# Design review: a nanobody against a bacteriocin immunity protein

This site on a bacteriocin immunity protein from Enterococcaceae poses a problem of mixed chemistry. Its helices present phenylalanine, methionine and tyrosine among charged and amide side chains, so a binder must cover nonpolar surface while compensating polar groups for the water they lose. No nanobody here has been made or assayed; all structures and binding effects are predictions.

Target sequence: MLDQRERSAQKIIHDLFNDLEKSKDSSFKDIQDVLMKVYQKLDDPKIEQAPLVNRLVNYISFTAITKKLKFSSMQNEWIMELSTIGRKAGLNGVYRSDYGDKNQF

Starting nanobody: QVQLVESGGGLVQAGGSLRLSCAASGFTFDEAFMYWYRQAPGKEREWVAAIGGGGSYTRYADSVKGRFTISRDNAKNTVYLQMNSLKPEDTAVYYCNVKYYSPNGEGHNYWGQGTQVTVSA

Backbone model:
């Protein structure tokens, strides 16, 4: 069963999303869109979790830099936890030309 | 325990409107993502709309954008789907869905029984 992995990645995504939504700040809309898409995709057992989570973290990081978004310390903690999960992808998740592209999700 | 009960389906002519409701219980409603899915005869279940726990974030499938509106009332533990400009292609059983995490961190998907929407030409 995938309970441990789903709980870790999906739970972290859920918490991050809820916290971002509390701000009601529309500048996070693109990040929220990708968080929700990844959250739903992780229900599919055919999806390799680590590569998808790695792309998610890369998108969040790129978008935050280009749009000058600031995260709280708790939000940064959750993003770091996701980064740890995504690094399990190894080279499959390292080189991507689509970092800022929402459509990859 | 967790229960989702859909209502508001029925027969409607093309161009008409329906409002679906999903009454929820047994979990922390205002933290949960809520979803509508639908399944037409002979097809796989497809996602229709999503709403964040606070109700400010919404997202829609391309096929329903501009016609359907998801909303929630956290005081009544209810999520809604307002369906306008209905087309025969919208004919399906509509399901309410939630993924909920227990206190020990286990994630569980819950589905309602569904409500039939039939759109006649």
């Amino acid at each position: 069963m995938l309970d441990q992995r789903e709980r870790s990645a999906q739970k972290i995504i859920h918490d991050l999303f809820n916290d971002l939504e509390k701000s009601k700040d529309s500048s996070f809309k693109d990040i929220q869109d990708v968080l929700m898409k990844v959250y739903q995709k992780l229900d599919d057992p055919k999806i390799e979790q680590a590569p998808l989570v790695n792309r998610l973290v890369n998108y969040i990081s790129f978008t935050a830099i280009t749009k000058k978004l600031k995260f709280s310390s708790m939000q940064n903690e959750w993003i770091m936890e996701l980064s740890t999960i995504g690094r399990k992808a190894g080279l499959n998740g390292v080189y991507r030309s689509d970092y800022g592209d929402k459509n990859q999700f | 325990q967790v229960q989702l009960v859909e209502s508001g389906g029925g027969l409607v002519q093309a161009g008409g409107s329906l409002r679906l409701s999903c009454a929820a219980s047994g979990f922390t409603f205002d933290e949960a993502f809520m979803y509508w899915y639908r399944q037409a005869p002979g097809k796989e279940r497809e996602w229709v709309a999503a709403i964040g726990g606070g109700g400010s974030y919404t997202r829609y499938a391309d096929s329903v954008k501009g016609r359907f509106t998801i909303s929630r009332d956290n005081a009544k533990n209810t999520v809604y789907l307002q369906m306008n400009s209905l087309k025969p292609e919208d004919t399906a059983v509509y399901y309410c869905n939630v993924k909920y995490y227990s206190p020990n961190g286990e994630g569980h998907n819950y589905w309602g029984q569904g409500t039939q929407v039939t759109v006649s030409a």

Numbering is sequential along each chain, rather than by an antibody scheme. Residues belong to the binder unless identified as the target's.

At the start, F33 in CDR1 lies against target H14, F17, M36 and Y39. The CDR2 backbone hydrogen-bonds to target E21, and K99 in CDR3 pairs with target D43. Each variant is built on and compared with the parent, the best design so far.

## K99F and N109R

The CDR3 edits K99F and N109R give a poorer predicted binder. K99 hydrogen-bonds to target Q10 and forms a salt bridge with target D43, whereas phenylalanine only rests against them and target Y39. R109 supplies a new bridge to target D43, but relocating the charge apparently does not replace what lysine offers.

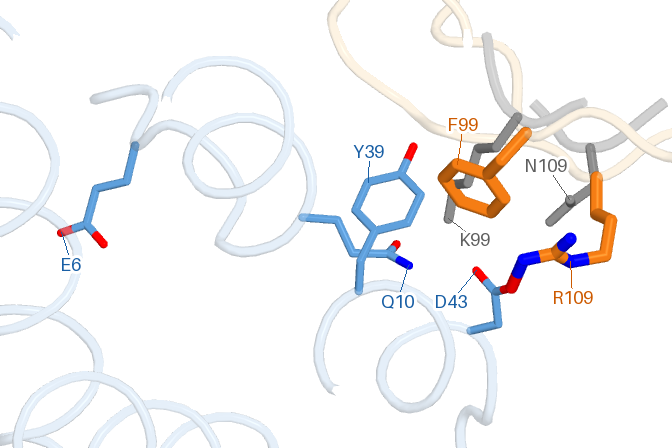
K99F and N109R beside target Q10, Y39 and D43, with old side chains gray, new ones orange and target residues blue. In every panel, a dashed line is a polar contact in that particular model; the discussion ignores those that don't recur across predictions.

## F33Y and Y57L

With F33Y in CDR1 and Y57L in CDR2, the variant is a much poorer predicted binder. In the parent, both rings touch target F17 and M36, and Y57 hydrogen-bonds to target D33. The variant cannot be placed reliably, so a buried hydroxyl at 33 and a poor fit at 57 are only possibilities.

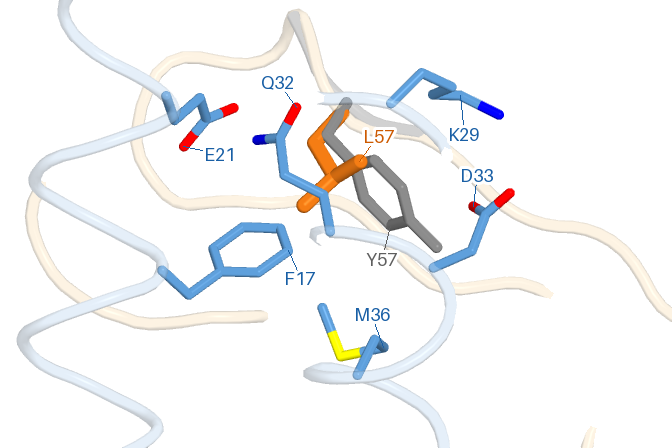
Y57L laid onto the parent's pose, near target F17, D33 and M36.

## Y57F and R59Q

Pairing Y57F with R59Q in CDR2 makes a poorer predicted binder. F57 keeps most of the ring's packing but, lacking the hydroxyl, loses the hydrogen bond to target D33. Q59 gives up arginine's bond to target Q40 for one to the backbone of target D33, and Y101 loses its bond to target Y39. The polar losses may outweigh the gain.

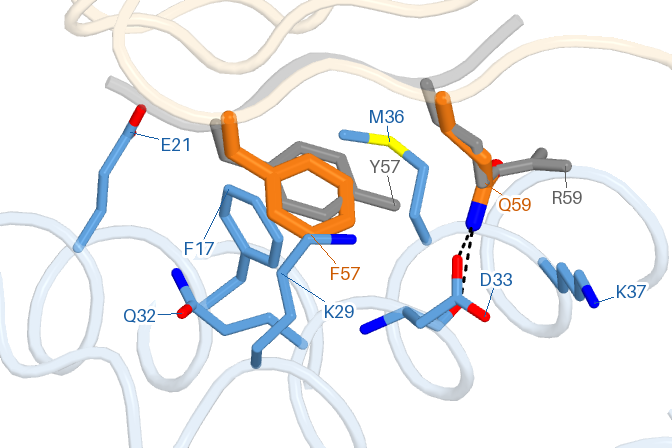
Y57F and R59Q with target F17, D33, M36 and K37.

## S102D and N109S

S102D and N109S, both in CDR3, yield a better predicted binder, which becomes the parent. Position 102 has no lasting contact before or after, and S109 drops asparagine's marginal touch on target D43. Elsewhere, K99 stops packing against target Q10 and Y101 loses its bond to target Y39. The contacts do not explain the gain.

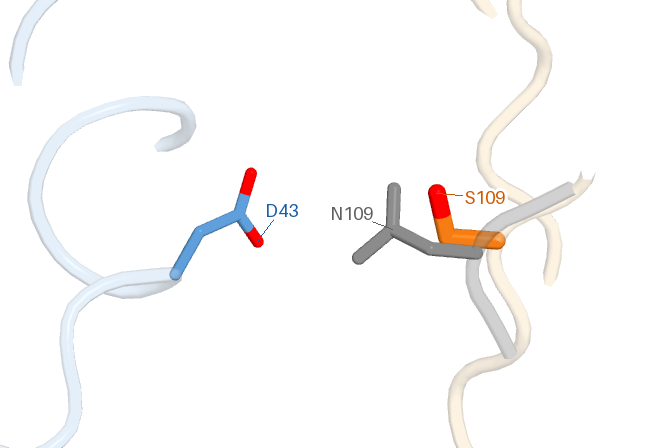
N109S near target D43.

## G52Y and Y57V

The variant carrying G52Y and Y57V in CDR2 is a comparable predicted binder, so the parent stays. Y52 covers target F17 and M36, where glycine contributes little. V57 also touches both but lacks tyrosine's hydrogen bonds to target E21 and D33, and the G53 backbone releases target E21. Added packing plausibly offsets the lost bonds.

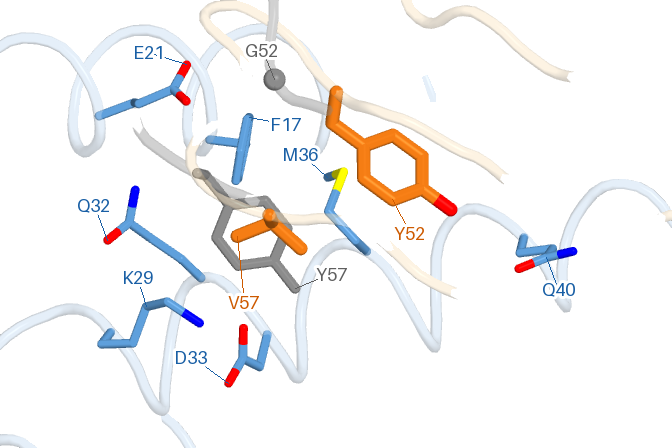
G52Y and Y57V with target F17, E21, D33 and M36.

## S56P and Y57R

A poorer predicted binder results from S56P and Y57R in CDR2. S56 bonds to target E21 through backbone and side chain, while proline, with neither an amide hydrogen nor a hydroxyl, only grazes it. R57 forms a salt bridge with that glutamate, but the G53 and G54 backbones let go of it. A charge pair seems an inadequate substitute for the loop's hydrogen bonds.

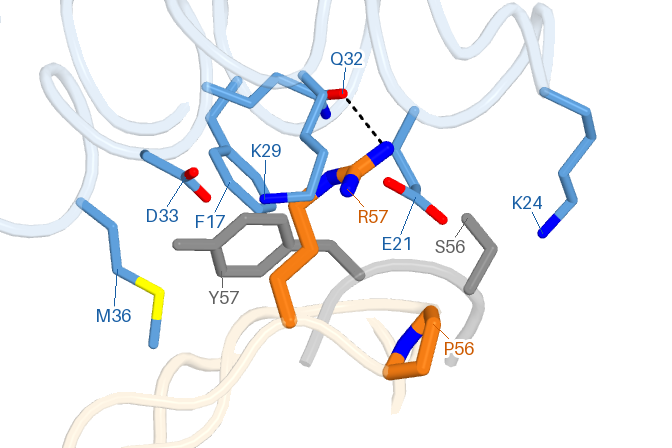
S56P and Y57R beside target F17, E21, K29 and Q32.

## Y57V and P103S

Combining Y57V in CDR2 with P103S in CDR3 gives a better predicted binder, and both edits carry forward. Valine retains packing against target F17, Q32, D33 and M36 without tyrosine's hydrogen bonds. Framework W47 now meets target Q40, and R59 meets target M36, suggesting that the interface resettles. Position 103 makes no stable contact either way, though removing proline could relax CDR3. Neither edit can be credited alone.

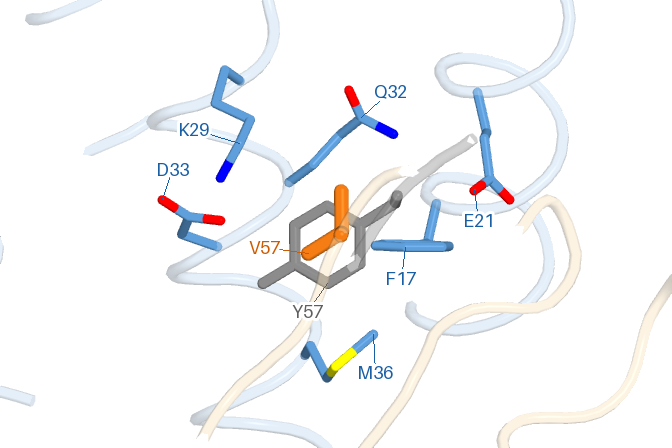
Y57V with target F17, Q32, D33 and M36.

## A32V and G54S

A32V in CDR1 and G54S in CDR2 produce a much poorer predicted binder. Position 32 only brushes target H14 in either form. S54 adds a side-chain hydrogen bond to target E21, but the G55 and S56 backbones lose theirs. Serine may compete with these donors or bend the turn away from the carboxylate.

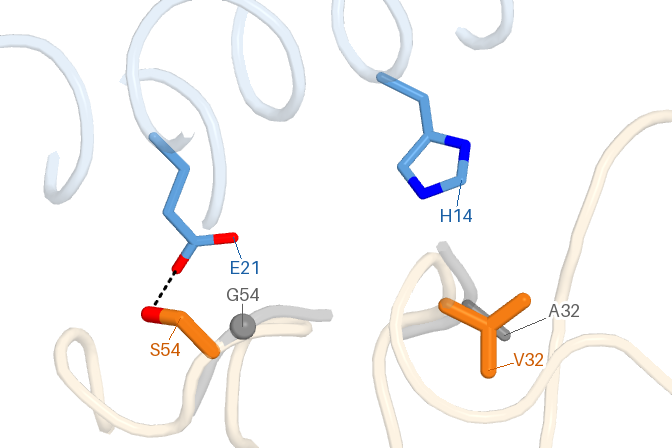
A32V and G54S near target H14 and E21.

## G53A and G54L

With G53A and G54L in CDR2, the nanobody is a better predicted binder and becomes the parent. A53 makes a backbone bond to target E21 that the parent's glycine lacks. L54 keeps its own backbone bond and lays its side chain along target E21 and K22. Replacing glycines may steady the turn, while leucine can cover the nonpolar stems of these charged residues.

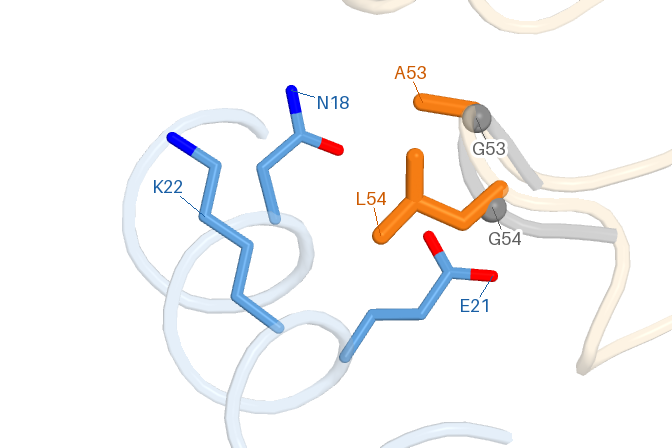
G53A and G54L beside target N18, E21 and K22.

## S56Y and K99R

S56Y in CDR2 together with K99R in CDR3 makes a poorer predicted binder. Y56 reaches target K24 and keeps the backbone bond to target E21, but loses serine's side-chain bond. R99 preserves the salt bridge with target D43 yet forfeits the hydrogen bond to target Q10. Each larger side chain seems to place its polar group less well.

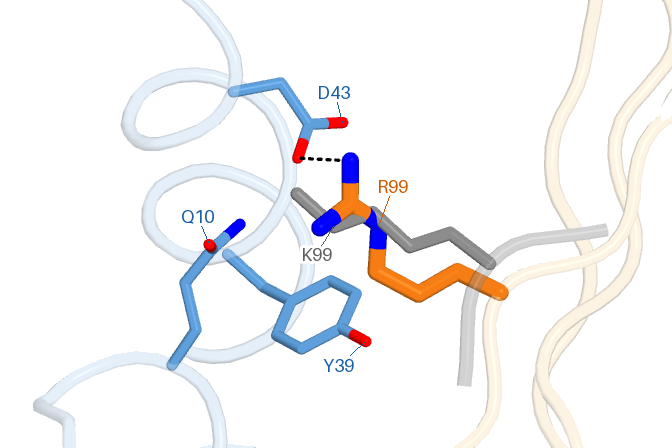
K99R with target Q10, Y39 and D43.

## G52R and V57L

The CDR2 edits G52R and V57L leave a much poorer predicted binder. In the parent, G52 sits at the edge of target F17 and M36, and V57 rests against both. No dependable pose emerges for the variant. Arginine might force a charge onto this nonpolar patch, or leucine might fit it badly.

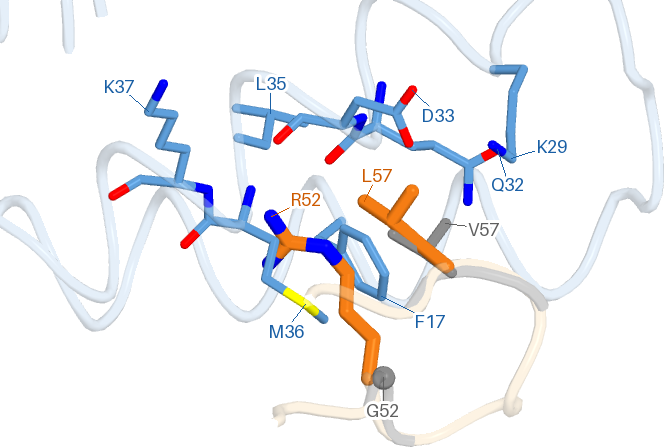
G52R and V57L laid onto the parent's pose, near target F17, Q32 and M36.

## F33R and Y101M

A much poorer predicted binder follows from F33R in CDR1 and Y101M in CDR3. The parent's rings both touch target Y39, with F33 also covering target F17 and M36 and Y101 bonding to target Q10. The new contacts are uncertain, but exchanging flat rings for flexible chains, one charged, probably undermines that packing.

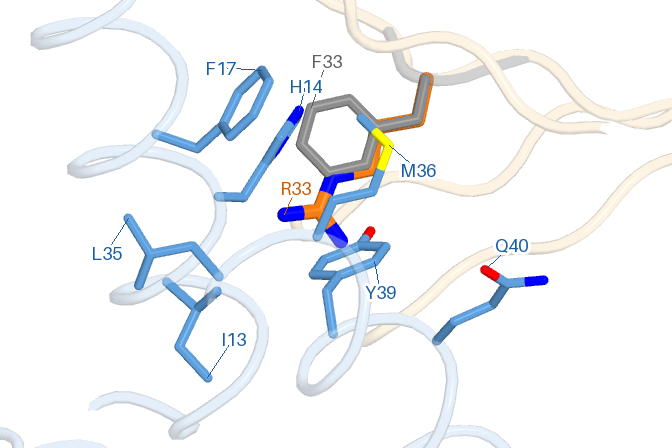
F33R overlaid on the parent's pose, among target H14, F17, M36 and Y39.

## G52W and Y101F

The variant with G52W in CDR2 and Y101F in CDR3 is a much poorer predicted binder. Unlike glycine, W52 spreads across target H14, F17, M36 and Y39 and bonds to target N18. However, F33 loses target F17 and A53 its bond to target E21, suggesting that tryptophan displaces useful neighbors. F101 also lacks tyrosine's hydrogen bond to target Q10.

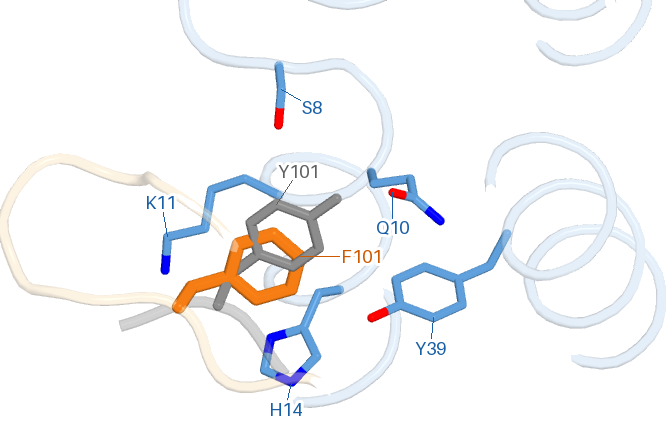
Y101F beside target Q10, K11, H14 and Y39.

## L54R and S56H

Introducing L54R and S56H into CDR2 gives a much poorer predicted binder. R54 reproduces leucine's contacts with target E21 and K22, though it brings a positive charge near that lysine. H56 still touches target E21 but loses serine's backbone and side-chain bonds to it. These losses are a likely cause, perhaps compounded by repulsion.

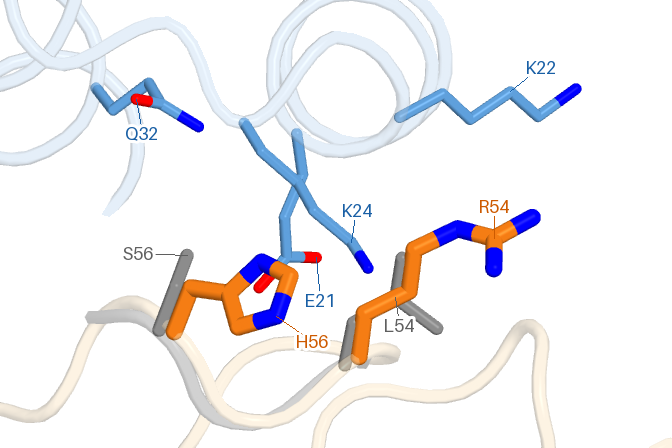
L54R and S56H with target E21, K22 and K24.

## F33Y and K99G

F33Y in CDR1 and K99G in CDR3 make a much poorer predicted binder. Its placement on the target is unresolved. Glycine cannot supply lysine's side-chain links to target Q10 and D43, and tyrosine adds a hydroxyl where F33 meets target F17 and M36. Either edit could be responsible.

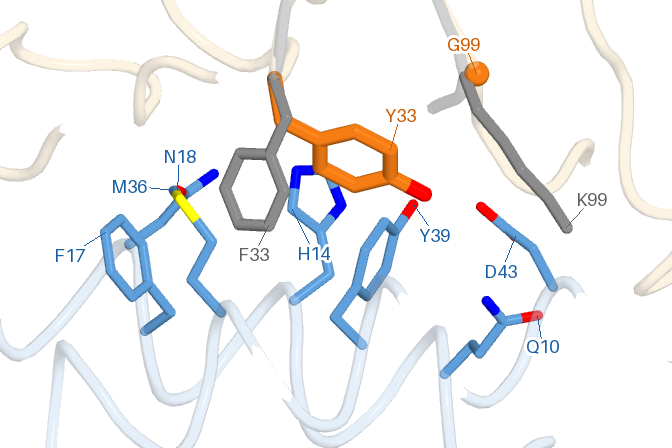
F33Y and K99G laid onto the parent's pose, with target Q10, F17, M36 and D43.

## G52N and A53N

With G52N and A53N in CDR2, the result is a much poorer predicted binder. In the parent, G52 lightly touches the target and the A53 backbone bonds to target E21. Adjacent asparagines might crowd or reshape this turn, but there is no trustworthy pose to confirm it.

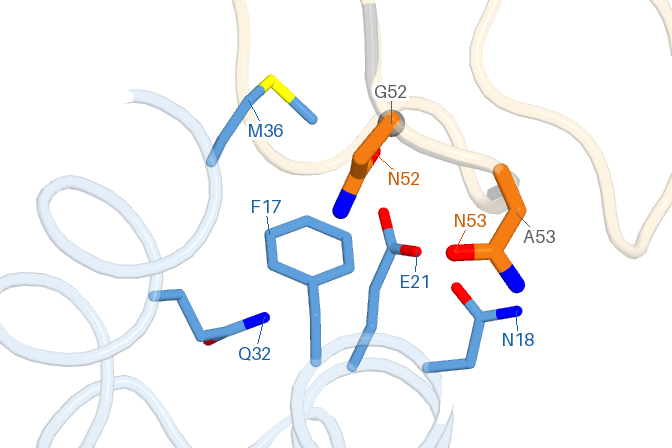
G52N and A53N overlaid on the parent's pose, near target F17, N18 and E21.

## L54G and Y100F

L54G in CDR2, paired with Y100F in CDR3, yields a poorer predicted binder. Glycine keeps its backbone bond to target E21 but loses leucine's packing against target E21 and K22. The backbones of A53, G55 and S56 also release the glutamate, suggesting that leucine helps organize this version of the loop. Position 100 loses only glancing contact with target H14 and Y39.

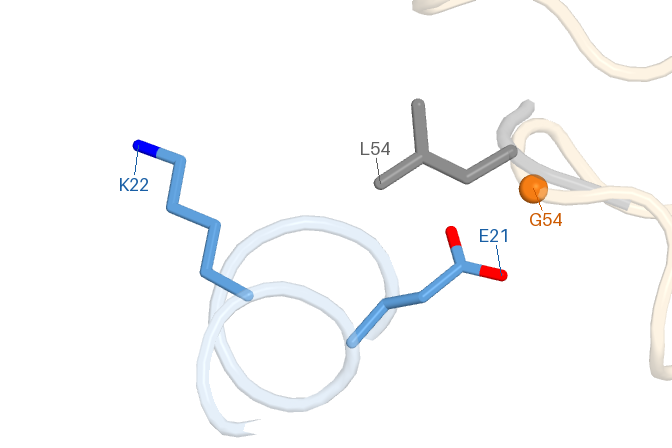
L54G beside target E21 and K22.

## L54S and V57L

The CDR2 pair L54S and V57L produces a much poorer predicted binder. S54 loses leucine's contact with target K22 and adds a hydrogen bond to target E21, while the backbones of A53, G55 and S56 lose theirs, echoing the G54S variant. L57 still covers target F17 and M36, and R59 gains a salt bridge with target D33, apparently too little to compensate.

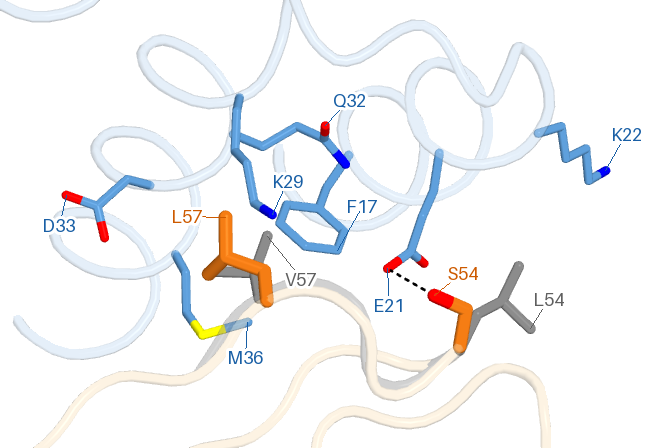
L54S and V57L with target F17, E21, K22, D33 and M36.

## The design with G53A, G54L, Y57V, S102D, P103S and N109S

The best design overall is the parent established by G53A and G54L. It is a much better predicted binder than the start, and its interface is modelled with confidence.

Final sequence: QVQLVESGGGLVQAGGSLRLSCAASGFTFDEAFMYWYRQAPGKEREWVAAIGALGSVTRYADSVKGRFTISRDNAKNTVYLQMNSLKPEDTAVYYCNVKYYDSNGEGHSYWGQGTQVTVSA

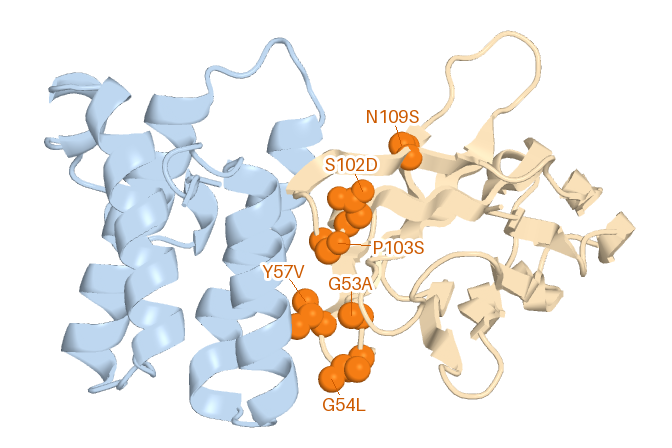
The whole final complex, with the target pale blue, the binder pale orange and side chains that differ from the start as orange spheres.

Because the edits come in pairs, individual preferences remain inferences. The predictions favor a CDR2 turn that surrounds target E21 with backbone hydrogen bonds from positions 53 to 56. Small alanine at 53, nonpolar leucine at 54 and a serine hydroxyl at 56 suit this arrangement. Serine at 54 accompanies lost backbone bonds, and every variant replacing S56 is a poorer predicted binder.

Over target F17 and M36, the predictions favor phenylalanine at 33 and compact valine at 57. All variants with tyrosine or arginine at 33, or leucine at 57, are much poorer predicted binders. Glycine is the safest choice at 52: tyrosine is tolerated alongside Y57V, but arginine, tryptophan and asparagine each accompany large predicted losses.

Near target Q10 and D43, the predictions favor lysine at 99 for its hydrogen bond and salt bridge, and tyrosine at 101 for its ring and hydroxyl. Y35, W47 and R59 complete the interface around target Q40. Above all, the predictions argue against adding a side-chain contact at the expense of the backbone's hold on target E21.